Scientist: The target is a lipocalin-like domain-containing protein from Dysgonomonas.

Target sequence: MNTKDLLLIATIVFTMILGCTPKNNTQEAKVNGWYFVDFKAPDSIGEIIVSIKDFDSLKFESWKVTNIDGVDSVYVINGKVKPSKMKVYGDATRKSIGKFIVFLYNGQKICMPMLNDRIDKGNFAISSQALSSNKDKMLEMYESLKEEID

Starting minibinder: SLQEMFKTIAELINEVQKLLKKIRKKMRELGLTKYSKSVSSIIKRVNKITDKLMDLDDMSKDEKEEFFSEAIDLLKEALEEVEDIYEKVEAEA

A model of the two together, with the target as the first chain:
Amino acid sequence: MNTKDLLLIATIVFTMILGCTPKNNTQEAKVNGWYFVDFKAPDSIGEIIVSIKDFDSLKFESWKVTNIDGVDSVYVINGKVKPSKMKVYGDATRKSIGKFIVFLYNGQKICMPMLNDRIDKGNFAISSQALSSNKDKMLEMYESLKEEID
Amino acid sequence: SLQEMFKTIAELINEVQKLLKKIRKKMRELGLTKYSKSVSSIIKRVNKITDKLMDLDDMSKDEKEEFFSEAIDLLKEALEEVEDIYEKVEAEA
């Protein structure tokens, strides 16, 4: 048995298990960003509104929230779309009044806020009940998104 | 139907959030902190419902019906609580 036989077998097996590679490439269609919600779609994700490339700024912030049992810290990523995308974002938020939009991060739904008003200044917040108390995960997401903008 | 129940959920969330915005604005203007715990509790309960709405594609029809029915009841309670707080905050003005 020689090294070429081992390398050839490993290469063939890797290539022959190809299903994972096409799925990874297909996941590029789910870029980080804000999407319309479409509950008729299999994943409830509609058309993209703005992608991470359309973001102008992000800010990691903490807030104190008063509860019956005391004060908790919650973490939020506040952001703004580029001035050139403020109209696109504003129009999308107007269409979504009384409905939802959803933020996707690495293929995962992070938060799905309801829009009550049109947002003309391009501002948004990323926070969820599941993550807003987890500083490390929120900070990791913030740093990843910030690097992708820069 | 599931569509009618969802429409009701969306309408209730919208009404609760509109009142919460008014309450938080008025509390800020008056320097009121008395209702902060109640407001935060209501926000958390509404947020649990919206978070679970992100998982609808993982639910069966029966699971959706059970969730929607409970969400409607919880949101009606939240709306009553928010309306009561709004009256109290307005009375302090």

Colleague: The structures and binding effects here, however plausible, are computed predictions and not measurements.

Scientist: The binder's Asn47, in helix 2, rests against target Gln129. Would you expect mutating asparagine 47 to tyrosine to destabilise the complex?

Colleague: Yes, it is predicted to be less stable. The tyrosine keeps Gln129, packs against target Met16 and Ile17, and hydrogen-bonds to the backbone of target Ile12. But the binder shifts, so the ring may gain those contacts at the expense of the overall fit.

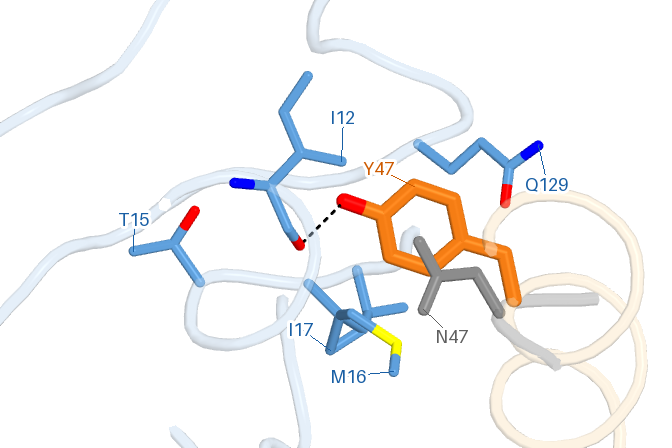
Asparagine 47 to tyrosine near target Ile12, Met16, Ile17 and Gln129, with the old side chain gray, the new one orange and target residues blue. Each close-up shows one of several predicted models, with close polar atoms joined by dashes; the discussion ignores those that don't recur across predictions.

Scientist: Back on the starting design, how is binding affected by phenylalanine 6 to asparagine, lysine 21 to arginine, serine 36 to asparagine and aspartate 57 to glutamine together? On the target, Phe6 packs against Phe39 and Phe100, Lys21 bonds to Asn116 and Asp117, Ser36 grazes Thr66, and Asp57 touches Asp43 and pairs with Lys109.

Colleague: Predicted binding becomes far less favourable, and no reliable pose emerges. Losing an aromatic ring from a hydrophobic patch could do that, and losing a salt bridge might contribute, but this variant can't separate the causes.

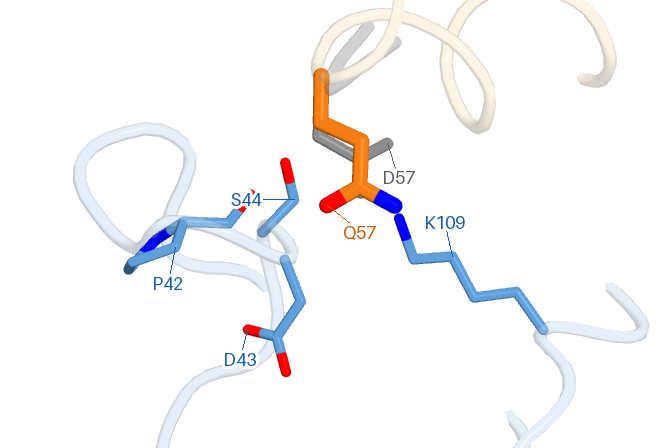
Aspartate 57 to glutamine, overlaid on the earlier pose near target Asp43 and Lys109.

Scientist: Met54, in helix 2, lies along target Lys109 to Met112, and its backbone hydrogen-bonds to Lys109. Before I order methionine 54 to isoleucine, does it hurt binding?

Colleague: No, it is predicted to help, making this the best design so far. Isoleucine packs against target Cys20, Lys109, Cys111 and Met112. The binder resettles, giving up the Asp57 salt bridge to Lys109, while its Gln3, Phe6 and Ala10 gain contacts with target Lys40, Pro42 and Phe39. The shorter, stiffer side chain may let helix 1 sit closer to that loop.

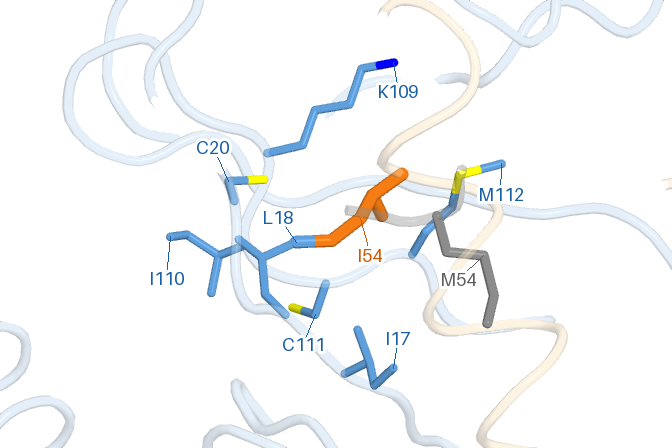
Methionine 54 to isoleucine beside target Cys20, Lys109, Cys111 and Met112.

Scientist: Phe6, in helix 1, now touches target Phe39, Pro42, Phe100 and Met112. How would phenylalanine 6 to histidine change engagement?

Colleague: Predicted engagement weakens sharply, with no dependable placement of the binder. Histidine is aromatic too, but smaller and more polar, and these greasy neighbours probably can't repay the cost of stripping water from it.

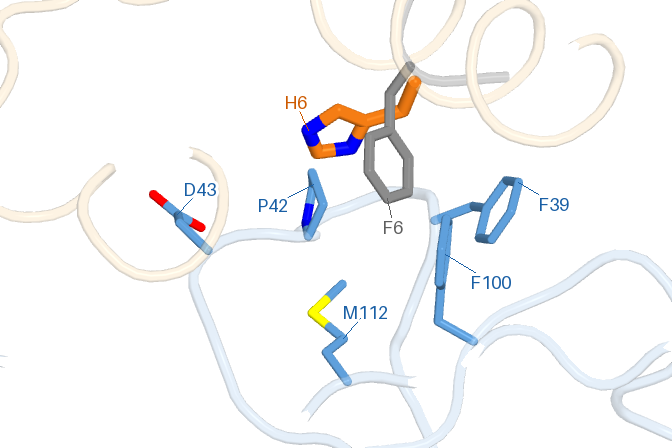
Phenylalanine 6 to histidine, overlaid on the earlier pose among target Phe39, Pro42, Phe100 and Met112.

Scientist: Asp57 now pairs with target Lys23 and lies against Asp43. Would you expect aspartate 57 to glycine to destabilise the complex?

Colleague: Yes, the modelled complex is less stable. Glycine only brushes Asp43, and binder Ile43 loses target Ile12. The missing salt bridge is a likely cause, and glycine may also loosen the end of helix 2.

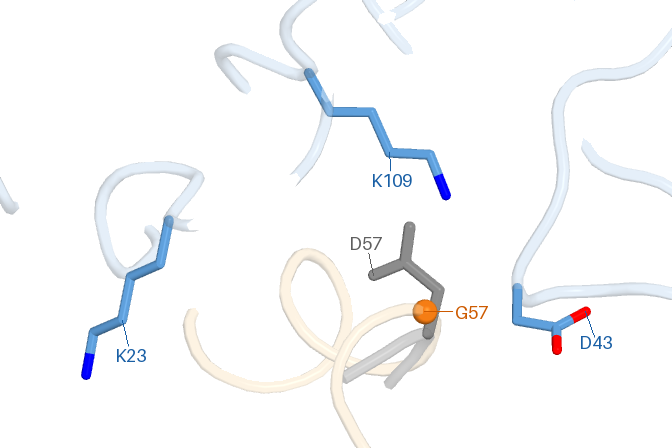
Aspartate 57 to glycine near target Lys23, Asp43 and Lys109.

Scientist: Leu53, in helix 2, packs against target Phe100 and Met112. How is the favourability of binding affected by leucine 53 to glutamine?

Colleague: It plummets in the prediction, leaving no trustworthy pose. Leu53 shares its hydrophobic patch with Phe6, and an amide buried there would probably lack hydrogen-bond partners.

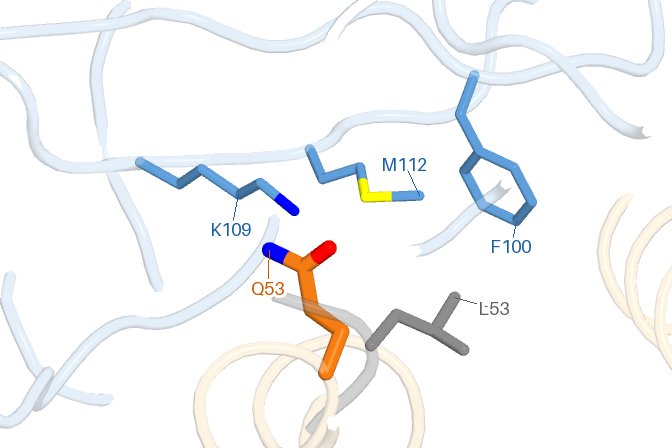
Leucine 53 to glutamine, overlaid on the earlier pose beside target Phe100 and Met112.

Scientist: Leu56 sits against target Pro42 and Asp43. Before leucine 56 to isoleucine goes on the order sheet, does it hurt binding?

Colleague: Yes, predicted binding suffers badly. Isoleucine meets target Phe39 instead, and the binder moves. Asp57 bonds to target Ser44 and Lys109, but helix 1 loses the contacts it gained with Ile54. Shape seems to matter, since isoleucine is similarly hydrophobic but branches nearer the backbone.

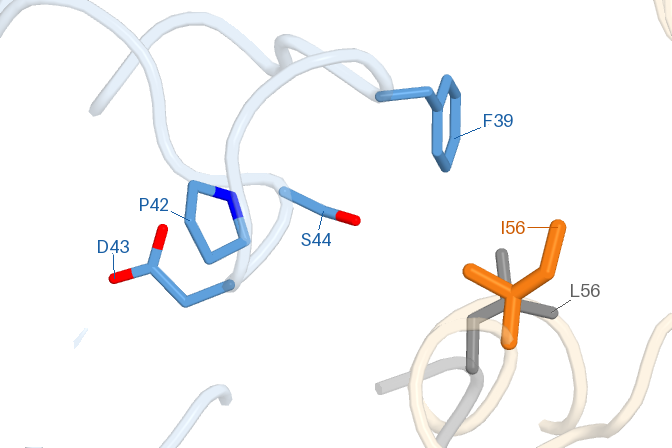
Leucine 56 to isoleucine near target Phe39, Pro42 and Asp43.

Scientist: How would engagement change with glutamine 17 to glutamate, threonine 50 to lysine, isoleucine 54 to methionine and phenylalanine 68 to tyrosine? Gln17 hydrogen-bonds to target Asn116, Thr50 skims Phe100, Ile54 lies against Cys20, Lys109, Cys111 and Met112, and Phe68 has no lasting contact.

Colleague: It is predicted to be far weaker, with no credible pose. This undoes the helpful Ile54 and puts a charge beside the hydrophobic patch. Either could contribute, though neither is isolated here.

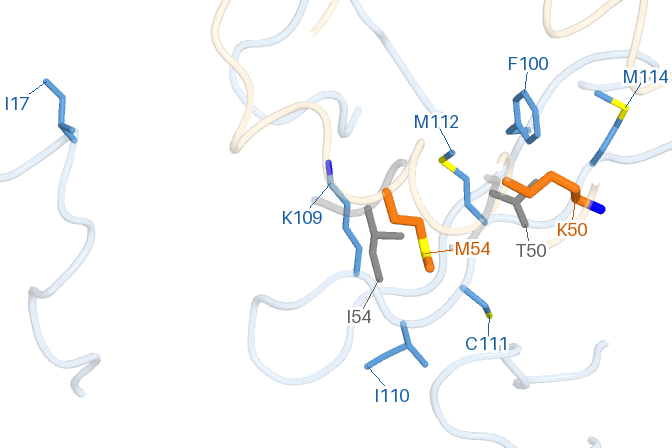
Isoleucine 54 to methionine and threonine 50 to lysine near target Phe100, Cys111, Met112 and Met114.

Scientist: Lys18, in helix 1, has no steady contact with the target. Would you expect lysine 18 to isoleucine to destabilise the complex?

Colleague: No, it is predicted to stabilise it, so Ile18 joins Ile54 in the best design so far. It only grazes target Asn116, and binder Ile43 loses target Ile12, so the contacts don't explain the gain.

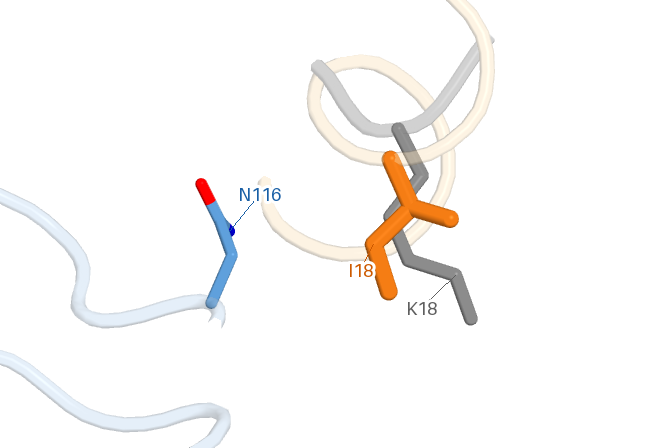
Lysine 18 to isoleucine near target Asn116.

Scientist: How is binding affected by glutamate 11 to lysine, asparagine 47 to glycine, threonine 50 to glutamine and phenylalanine 68 to tyrosine? Asn47 rests on target Gln129, Thr50 lightly touches Phe100 and Met112, and the other two have no stable contact.

Colleague: Predicted favourability goes up, and all four carry forward into the best design so far. Gln50 brushes target Phe100, Met112, Pro113 and Met114, Gly47 barely reaches Gln129, Tyr68 grazes Pro42, and Lys11 stays clear. The pose adjusts, and binder Ser40 hydrogen-bonds to target Asn67. The surfaces may fit together better, but no single mutation can take the credit.

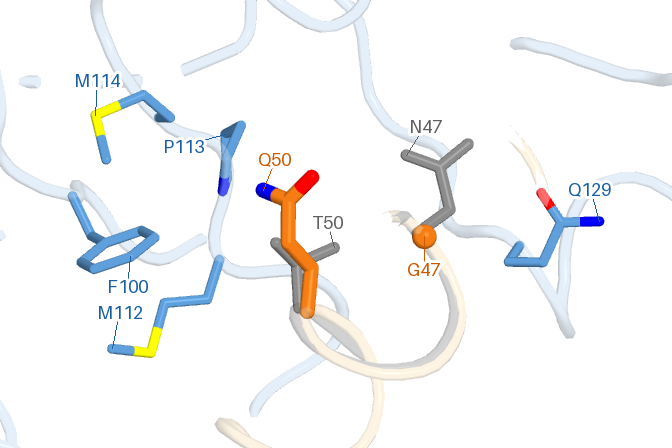
Threonine 50 to glutamine and asparagine 47 to glycine near target Phe100, Met114 and Gln129, with the old binder overlaid on the new pose.

Scientist: Does it hurt binding to combine isoleucine 13 to alanine, arginine 24 to lysine, lysine 44 to asparagine and leucine 56 to tryptophan? On the target, Ile13 covers Phe100 and Met114, Arg24 touches Phe14, Lys44 meets Gln129, and Leu56 sits on Pro42 and Asp43.

Colleague: Yes, predicted binding suffers greatly. Asn44 hydrogen-bonds to Gln129, but the other three lose their contacts, and helix 1 slips from target Phe39, Pro42 and Gly98. Alanine may be too small and tryptophan too bulky, though their effects can't be separated.

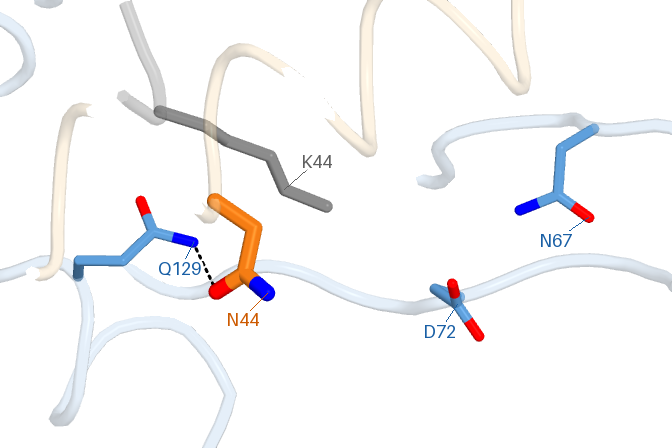
Lysine 44 to asparagine near target Asn67, Asp72 and Gln129.

Scientist: How would arginine 24 to glutamine alone change engagement, given that arginine's contact with target Phe14?

Colleague: Predicted engagement is about the same, and the best design so far keeps arginine. Glutamine makes no steady contact, suggesting that the one with Phe14 contributes little.

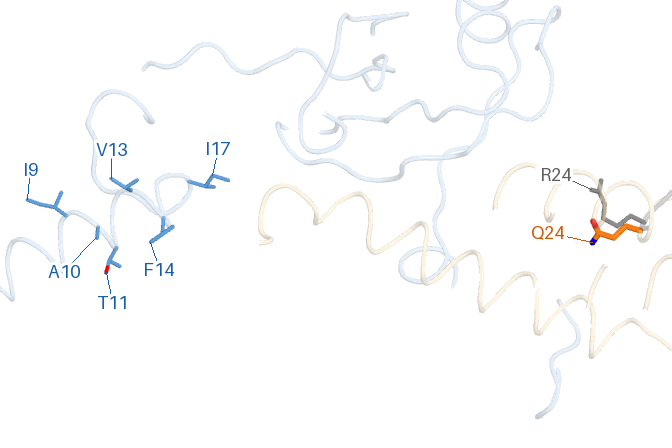
Arginine 24 to glutamine near target Phe14.

Scientist: Lys64, in helix 3, forms a salt bridge with target Asp43. Would you expect lysine 64 to glutamine to destabilise the complex?

Colleague: Yes, predicted stability falls. Glutamine loses Asp43, the binder shifts, and its Phe6, Lys7 and Ala10 lose contacts with target Pro42 and Phe39. The charge pair probably helps hold that loop against the binder.

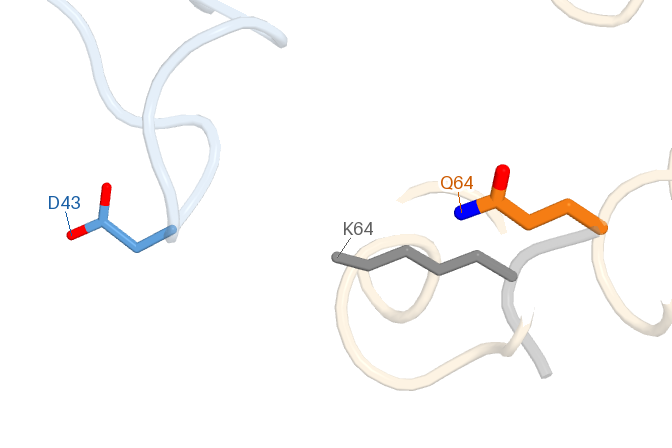
Lysine 64 to glutamine beside target Asp43.

Scientist: Ala10, in helix 1, nestles against target Phe39 and Phe100. How is the favourability of binding affected by alanine 10 to glutamine?

Colleague: It goes down in the prediction. Glutamine keeps Phe100 and reaches Met114 but leaves Phe39, while binder Phe6, Lys7 and Gln17 each lose a contact. A small side chain likely lets the helix lie close.

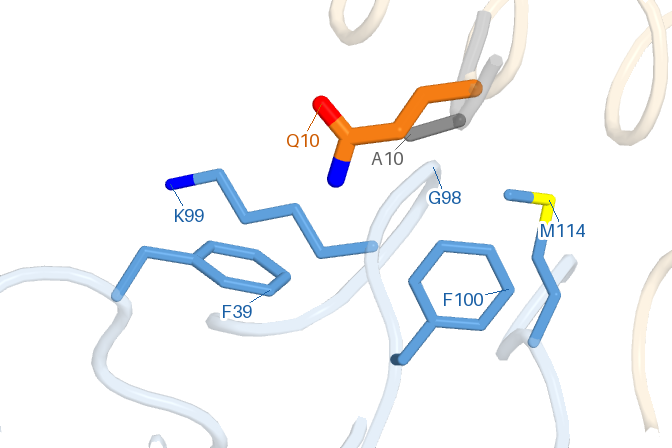
Alanine 10 to glutamine near target Phe39, Phe100 and Met114.

Scientist: Asp51, in helix 2, hydrogen-bonds to the backbone of target Gln129 and Ala130. Before I order aspartate 51 to glutamine, does it hurt binding?

Colleague: Yes, the predicted loss is large. Glutamine merely brushes target Cys20 and Ala130, and binder Ser40 and Lys44 lose their partners too. A short carboxylate suits backbone NH groups at the start of a helix, and the longer, neutral amide probably can't reproduce that grip.

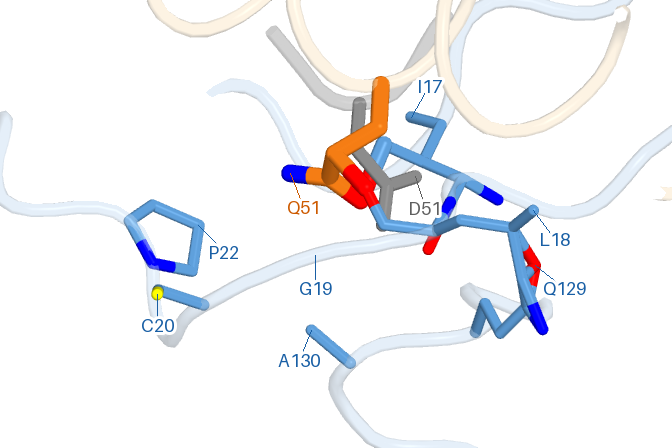
Aspartate 51 to glutamine near target Cys20, Gln129 and Ala130.

Scientist: How would engagement change with isoleucine 18 to methionine, arginine 24 to asparagine, valine 39 to proline and glutamine 50 to leucine? Ile18 grazes target Asn116, Arg24 touches Phe14, Val39 has no steady contact, and Gln50 skims Phe100 and Met112 to Met114.

Colleague: Modelled engagement is much weaker. Met18 packs on Asn116 and Leu50 on Phe100, but Asn24 and Pro39 make no lasting contact, and helix 1 loses contacts with target Phe39 and Pro42. Proline may distort helix 2, though the other mutations could share the blame.

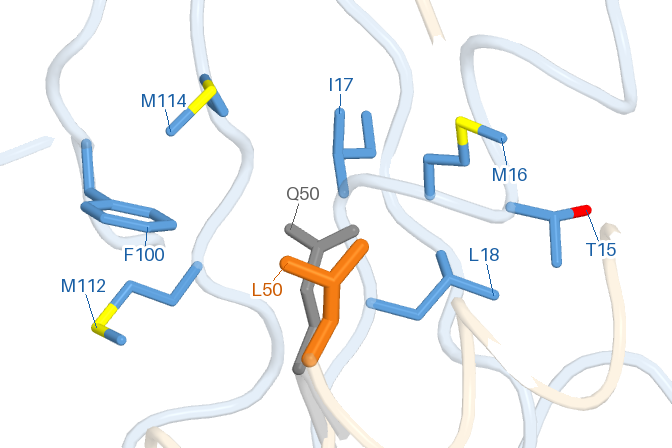
Glutamine 50 to leucine near target Phe100, Met112 and Met114.

Scientist: Would you expect glutamine 17 to glutamate, arginine 24 to glutamine, lysine 44 to arginine and isoleucine 54 to leucine to destabilise the complex? On the target, Gln17 contacts Met114 and Asn116, Arg24 meets Phe14, Lys44 touches Gln129, and Ile54 lines Lys109 to Cys111.

Colleague: No, predicted stability stays about level, and the best design so far stands. Glu17 keeps the same contacts, Gln24 loses Phe14, and Arg44 adds a hydrogen bond to target Asn67. Leu54 adds Met112 and a backbone hydrogen bond to Lys109. The main interactions seem preserved, though gains and losses could be cancelling.

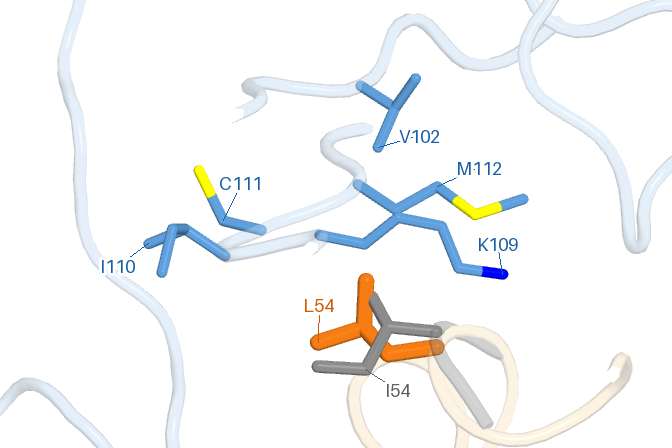
Isoleucine 54 to leucine along target Lys109, Ile110, Cys111 and Met112.

Scientist: Gln50 touches target Phe100 and Met112 to Met114 only lightly. How is the favourability of binding affected by glutamine 50 to alanine?

Colleague: It drops steeply in the prediction. Alanine makes no steady contact, the pose shifts, and helix 1 again loses contacts with target Phe39 and Pro42. Glutamine may fill a gap that keeps the binder seated, so light contacts can matter.

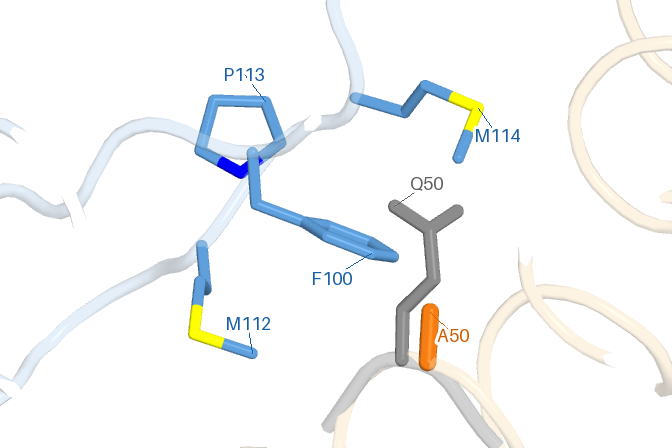
Glutamine 50 to alanine near target Phe100, Met112, Pro113 and Met114.

Scientist: Which design comes out best overall?

Colleague: The one carrying Lys11, Ile18, Gly47, Gln50, Ile54 and Tyr68. It has a confidently modelled interface and is predicted to bind far better than the starting design.

Final sequence: SLQEMFKTIAKLINEVQILLKKIRKKMRELGLTKYSKSVSSIIKRVGKIQDKLIDLDDMSKDEKEEFYSEAIDLLKEALEEVEDIYEKVEAEA

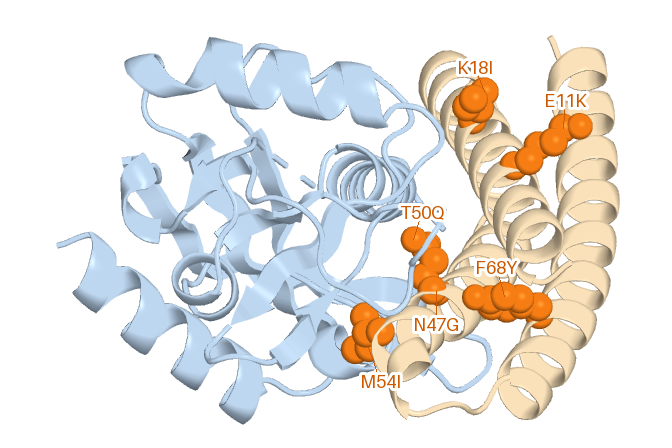
The final complex, with the target pale blue, the binder pale orange and the side chains that differ from the start as orange spheres.

Scientist: So what does this target want from a binder?

Colleague: The predictions favour hydrophobic cover over target Phe39, Phe100, Met112 and Met114, supplied by binder Phe6, Ile13, Leu53 and a small Ala10. They prefer isoleucine to methionine at 54, with leucine tolerated in one combination, and leucine at 56 against target Pro42. Gln50 appears to fill out the fit, and Ile18 helps for unclear reasons.

Around that core, they favour Asp51 on the backbone of target Gln129 and Ala130, Lys64 paired with target Asp43, and aspartate over glycine at 57. Binder Asn14 and Gln17 add hydrogen bonds to target Asn116, while Arg24 seems dispensable.

They argue against polar residues at 6 or 53, glutamine at 10, tyrosine at 47, alanine at 50 and isoleucine at 56. New contacts often fail to compensate when helix 1 loses its hold on target Phe39 and Pro42.